The target is a DinB family protein.

Target sequence: MESMTLFKYSRTSSLILLSKLDESLWDIQPEHWPNNIRWLAGHVYAEAEGFMHDADHDYEITRPDWMPLFLDGSRPSEWEGDVPSKEEILEALREQEGRIETFFSEKLHHKASKVRDLNGMKLETVDSALQFITWHEGIHLGDIKSLRLATK

Starting minibinder: LSLANADALKQIFKDDPEKLRIILDHALFAKELLKDDDDEGSNTVDVTPEELQLMTDVSSNGFGVSEEDSKYIKALLSAVFSGEDGLEEELFN

All structures and binding effects here are computed rather than measured, so they may be mistaken.

## Mutant 1: V58->I

Binder V58, in helix 3, rests against target K8 and Y9. If you try V58->I, what would you anticipate for binding?

A predicted improvement, making this mutant the incumbent, the design that later edits build on. Isoleucine keeps both contacts and reaches target T12, probably through its extra carbon. Binder F29 also gains contact with target L6 and S10.

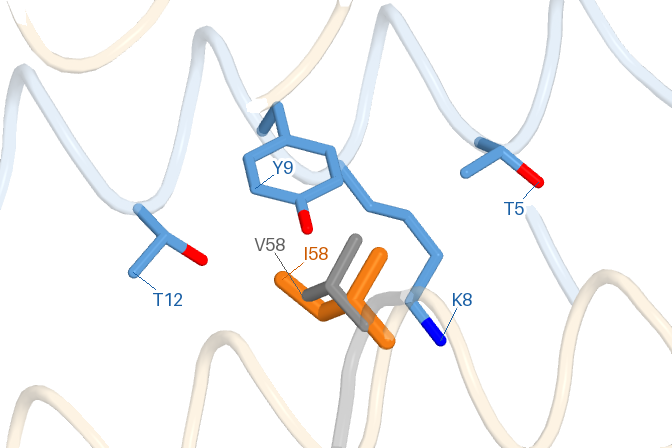
V58->I beside target T5, K8, Y9 and T12, with the old side chain gray, the new one orange and target residues blue. Each close-up shows one of several predicted models, with close polar atoms joined by dashes; only those that persist from model to model count as bonds in the text.

## Mutant 2: S59->V

Binder S59, in helix 3, hydrogen-bonds to target Y9. Does S59->V weaken or strengthen the predicted grip?

It weakens it greatly, and the incumbent stays. No reliable bound arrangement emerges. Valine lacks the hydroxyl, and its branch may crowd the site.

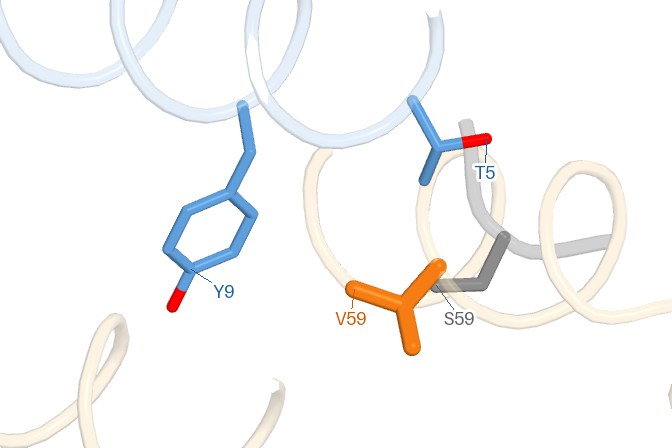
S59->V with target T5 and Y9.

## Mutant 3: L33->I

Binder L33, in helix 2, touches target S13 and L141, and its backbone hydrogen-bonds to target K145. Can L33->I be regarded as beneficial?

No, it is predicted to be inconsequential, so L33 stays. Isoleucine retains all three interactions, suggesting that exact shape matters little here.

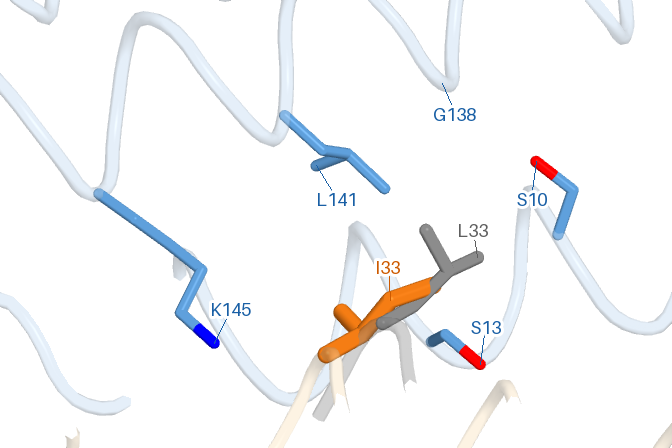
L33->I with target S10, S13, G138, L141 and K145.

## Mutant 4: I58->Y

Binder I58 lies against target K8, Y9 and T12. Would I58->Y count as affinity-maturing?

No, it erodes predicted affinity and is dropped. Tyrosine keeps K8 and Y9 and hydrogen-bonds to target T12 and E97, but binder A30 loses target Y9. The long side chain may fit awkwardly despite its new bonds.

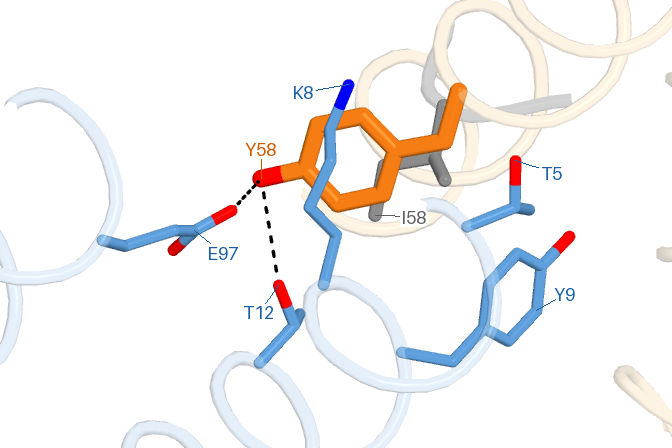
I58->Y with target T5, K8, Y9, T12 and E97.

## Mutant 5: M55->Y

Binder M55, in helix 3, touches target Y9 and T12 and makes a backbone hydrogen bond with Y9. What would you expect from M55->Y?

A large predicted improvement, and a new incumbent. Tyrosine covers target Y9, T12 and I16 and hydrogen-bonds to both the side chain and backbone of target S13. A broad ring tipped with a hydroxyl appears to suit this partly greasy, partly polar patch.

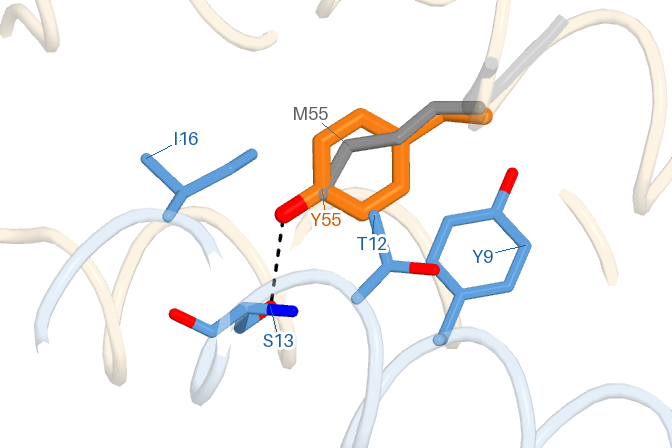
M55->Y with target Y9, T12, S13 and I16.

## Mutant 6: L77->A

Binder L77, in helix 4, only grazes target Y9. Does L77->A loosen or tighten the modelled grip?

It loosens it sharply, so L77 is retained. Alanine has no lasting target contact, and the binder shifts, with its H26 moving from target T5 and L6 to T12 and S13. Leucine probably supports the binder's own helix packing, and thereby the binding face.

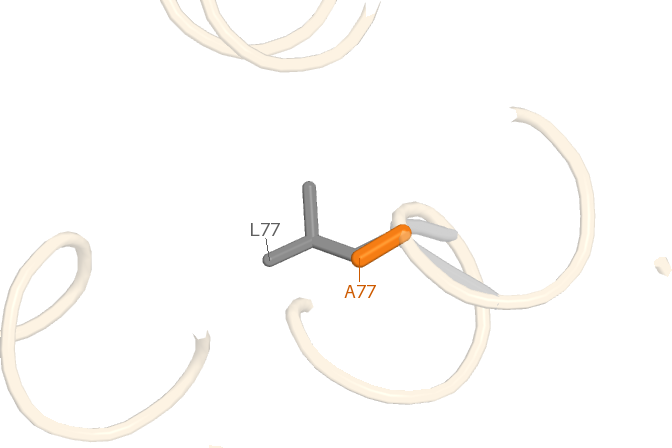
L77->A, with the old binder laid onto the new pose and no target residue near enough to draw.

## Mutant 7: I58->L

In the incumbent, binder I58 touches target T5, K8 and Y9. Is I58->L beneficial for engaging the target?

No, it is predicted to be detrimental and is set aside. Leucine holds K8 and Y9 but misses T5, and a new salt bridge from binder E51 to target K20 does not compensate. The two side chains are equal in size, so shape is the likely cause.

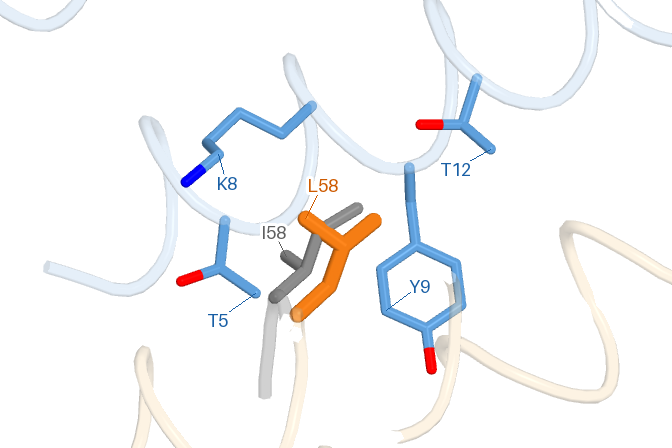
I58->L with target T5, K8, Y9 and T12.

## Mutant 8: F63->M

Binder F63, in helix 3, leans on target T5. Would F63->M mature affinity?

No, predicted affinity falls steeply, and F63 stays. Methionine finds no stable target contact, and binder I58 also loses T5. The rigid ring may brace this end of the interface in a way a flexible chain cannot.

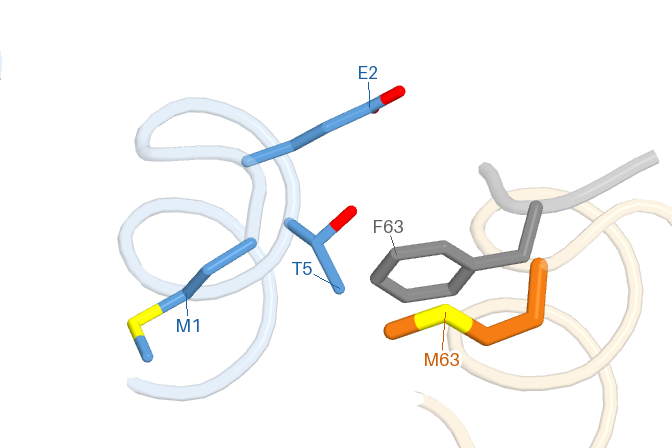
F63->M with target M1, E2 and T5.

## Mutant 9: F29->M

Binder F29, in helix 2, sits against target L6 and S10. If you try F29->M, how should binding respond?

With a predicted decline, leaving the incumbent in place. Methionine merely brushes L6 and gives up S10, presumably because it covers less surface than the flat ring.

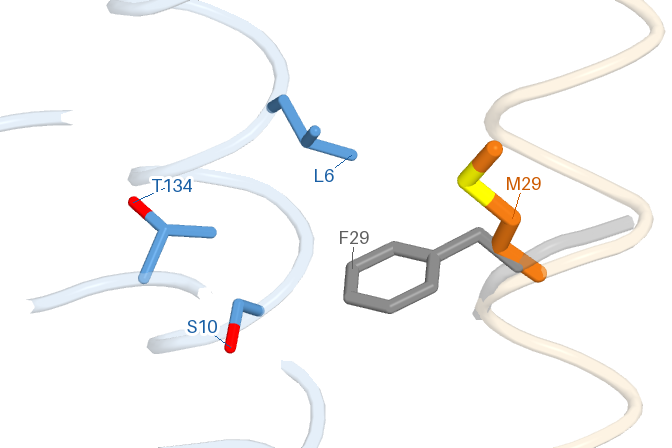
F29->M with target L6, S10 and T134.

## Mutant 10: L54->T

Binder L54, in helix 3, contacts target T12. Does L54->T weaken or strengthen the grip?

Neither: the predicted grip is essentially unchanged, and L54 stays. The smaller, more polar threonine hardly reaches T12, so this contact seems to contribute little.

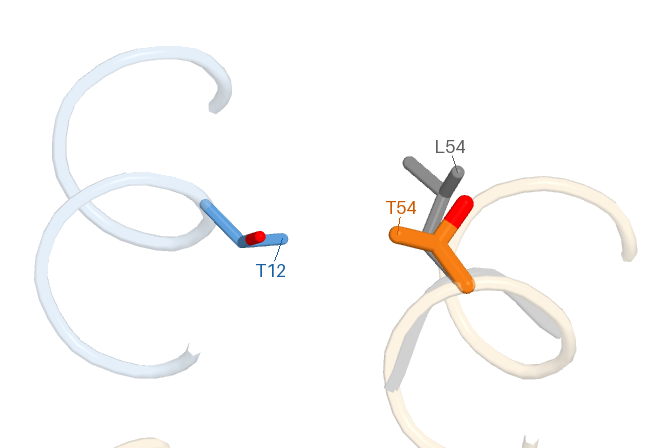
L54->T with target T12.

## Mutant 11: I58->Q

Binder I58 still meets target T5, K8 and Y9. Can I58->Q be considered helpful?

No, it is predicted to be strongly detrimental and is discarded. Glutamine keeps K8 and Y9, loses T5 and hydrogen-bonds to target T12. That bond may not repay the cost of immobilizing a flexible polar chain and stripping away its water.

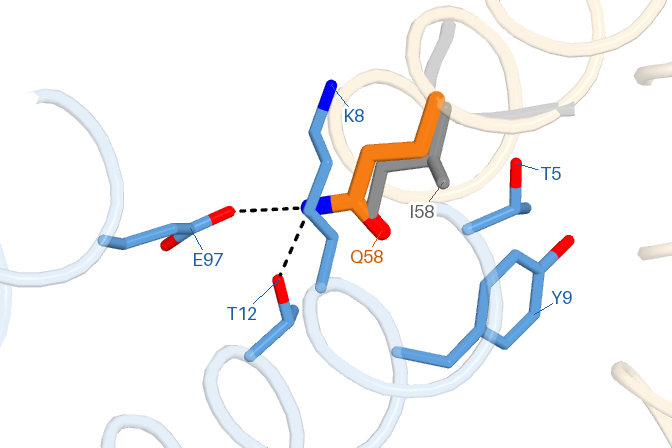
I58->Q with target T5, K8, Y9, T12 and E97.

## Mutant 12: L54->I

Binder L54 has target T12 as its only partner. Would L54->I be an affinity-maturing edit?

No, predicted affinity stays flat, and the incumbent remains. Isoleucine touches T12 just as leucine does. Together with the threonine result, this suggests a tolerant position.

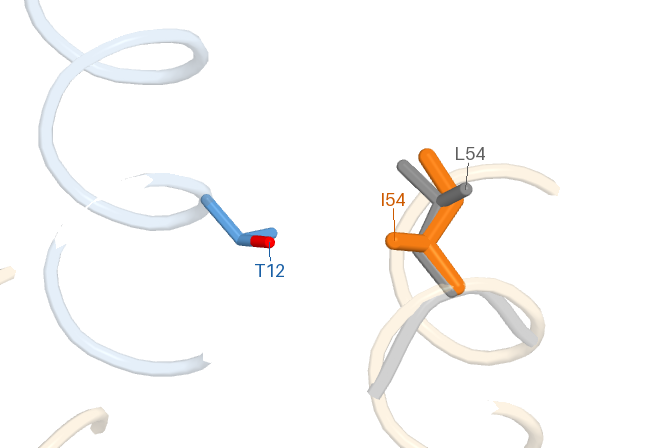
L54->I with target T12.

## Mutant 13: I58->H

Binder I58 offers only nonpolar contact to target T5, K8 and Y9. What outcome would you anticipate for I58->H?

A predicted improvement, and this mutant becomes the incumbent. Histidine gives up T5, keeps K8 and Y9, and hydrogen-bonds to target T12 and the backbone of K8. Tyrosine and glutamine also bond to T12, so the advantage more likely lies in a compact, rigid ring that engages the K8 backbone too.

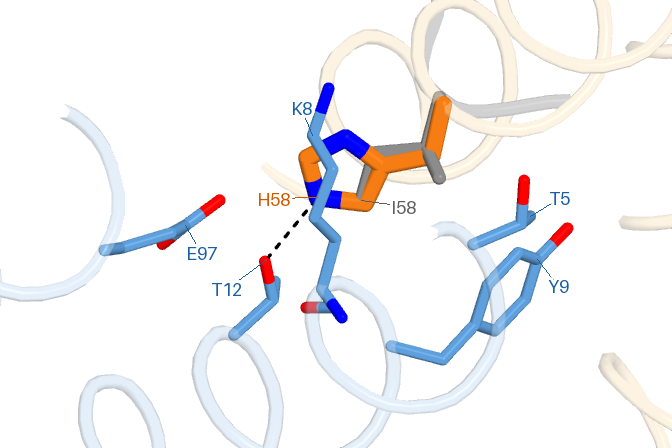
I58->H with target T5, K8, Y9, T12 and E97.

## Mutant 14: S59->W

Binder S59 retains its hydrogen bond to target Y9. Does S59->W strengthen or weaken the computed hold?

It weakens it drastically, so serine stays. The mutant yields no trustworthy docked structure. With valine also faring badly, the site probably needs a small side chain, a hydroxyl, or both.

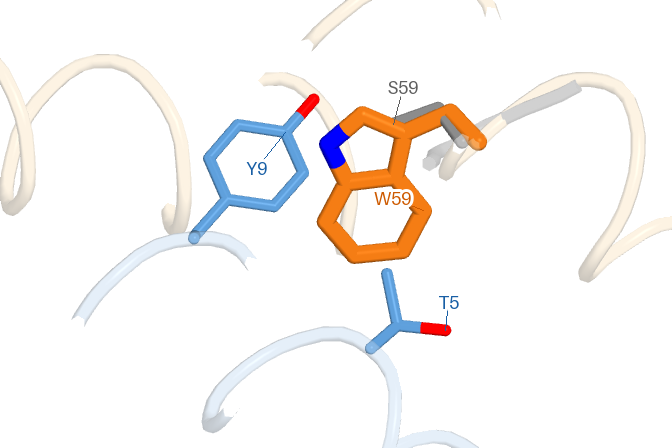
S59->W with target T5 and Y9, the mutant laid onto the earlier design's pose.

## Mutant 15: E51->F

Binder E51, in helix 3, lies against target I16. Can E51->F be regarded as good for engagement?

No, it is predicted to be very detrimental and is not kept. The binder cannot be placed with confidence, so no contacts explain the loss. The ring may be too bulky, or the charge may matter, since E51 pairs with target K20 in some designs.

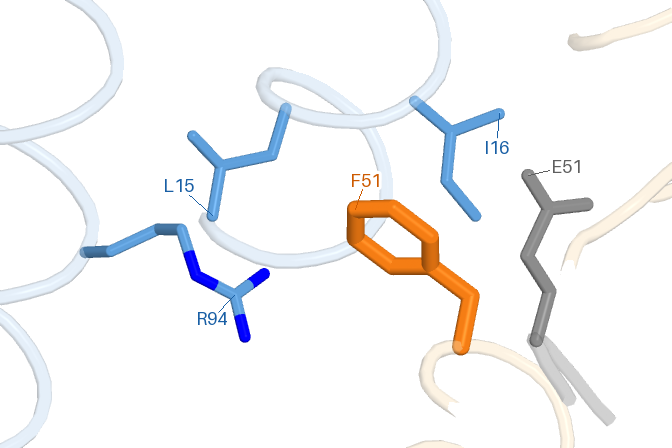
E51->F with target L15, I16 and R94.

## Mutant 16: Y55->M

Binder Y55 spans target Y9, T12 and I16, with hydrogen bonds to S13 and a backbone bond with Y9. Would Y55->M count as maturing affinity?

No, it erodes predicted affinity severely, and Y55 stays. Methionine keeps the Y9 and T12 interactions but loses I16 and the S13 bonds. The reversal supports tyrosine's value even with H58 present.

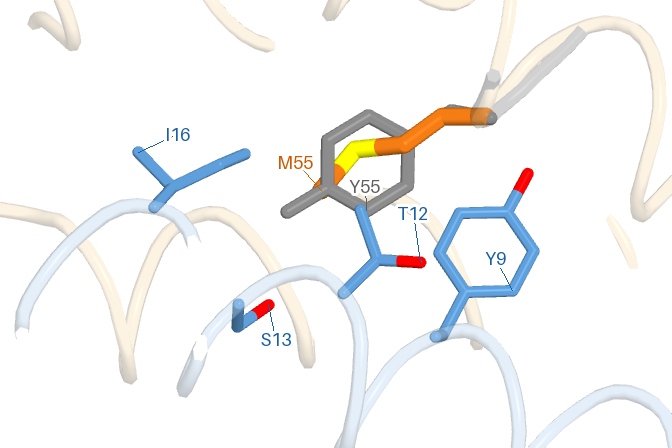
Y55->M with target Y9, T12, S13 and I16.

## Mutant 17: H58->P

Binder H58 touches target K8 and Y9 and hydrogen-bonds to T12 and the K8 backbone. What would you expect of H58->P?

A large predicted decline, so the incumbent stands. Proline makes no sustained target contact, and binder Y55 loses its backbone bonds with target Y9 and S13. Lacking an amide hydrogen, proline probably distorts helix 3.

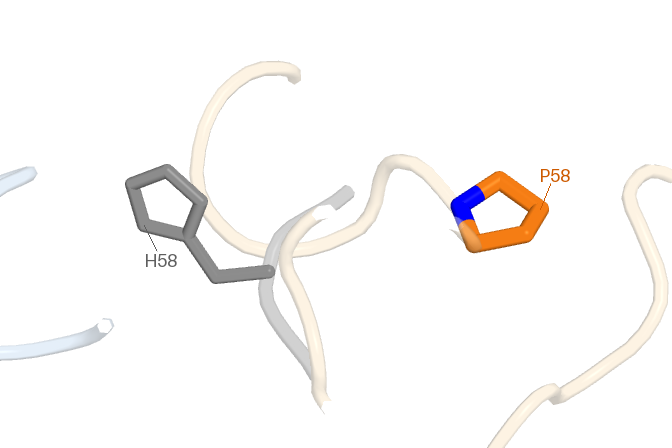
H58->P, with the old binder laid onto the new pose and no target residue within drawing range.

## Mutant 18: L33->A

Binder L33 contacts target S13 and L141 and bonds through its backbone to K145. Does L33->A loosen or tighten the grip?

Neither, as predicted binding is about the same, and L33 stays. Alanine loses S13 but keeps L141 and the K145 bond. As with isoleucine, the backbone may matter more than the side chain.

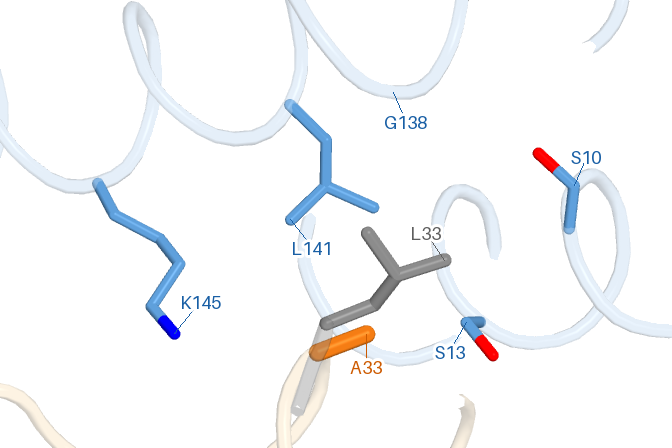
L33->A with target S10, S13, G138, L141 and K145.

## What the target wants

The best design carries M55->Y/V58->H and is predicted to bind far better than the starting one.

Final sequence: LSLANADALKQIFKDDPEKLRIILDHALFAKELLKDDDDEGSNTVDVTPEELQLYTDHSSNGFGVSEEDSKYIKALLSAVFSGEDGLEEELFN

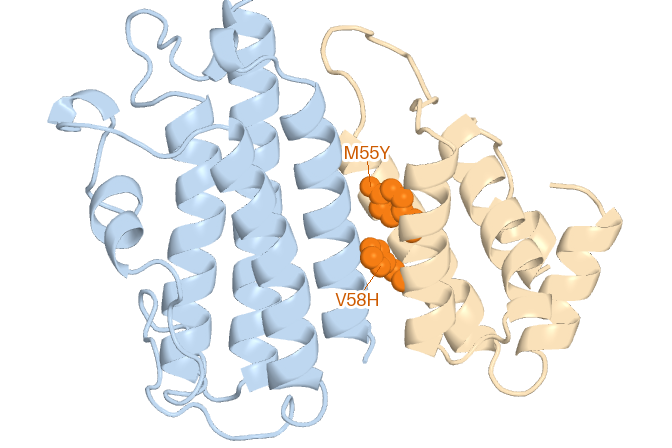
The whole final complex, with the target pale blue, the binder pale orange and the side chains that differ from the start as orange spheres.

The predictions favor close coverage of the target helix from T5 to I16, centered on Y9. On the binder, they favor tyrosine at 55 to combine packing with bonds to target S13, histidine at 58 to bridge target K8 and T12, and serine at 59 to bond with target Y9. Isoleucine is the runner-up at 58. Phenylalanine is preferred over methionine at 29 and 63, and leucine over alanine at 77, although 63 and 77 may act mainly as structural supports.

In a second modelled patch, the binder backbone at 32, 33 and 35 bonds to target K145, while binder D37 and D38 pair with target K145 and K152. These aspartates were never edited, so their importance is untested. Binder positions 33 and 54 tolerate the replacements tried.

The predictions argue against valine or tryptophan at 59, phenylalanine at 51, methionine at 55, and tyrosine, leucine, glutamine or proline at 58. An added hydrogen bond appears to help only when the side chain carrying it also fits.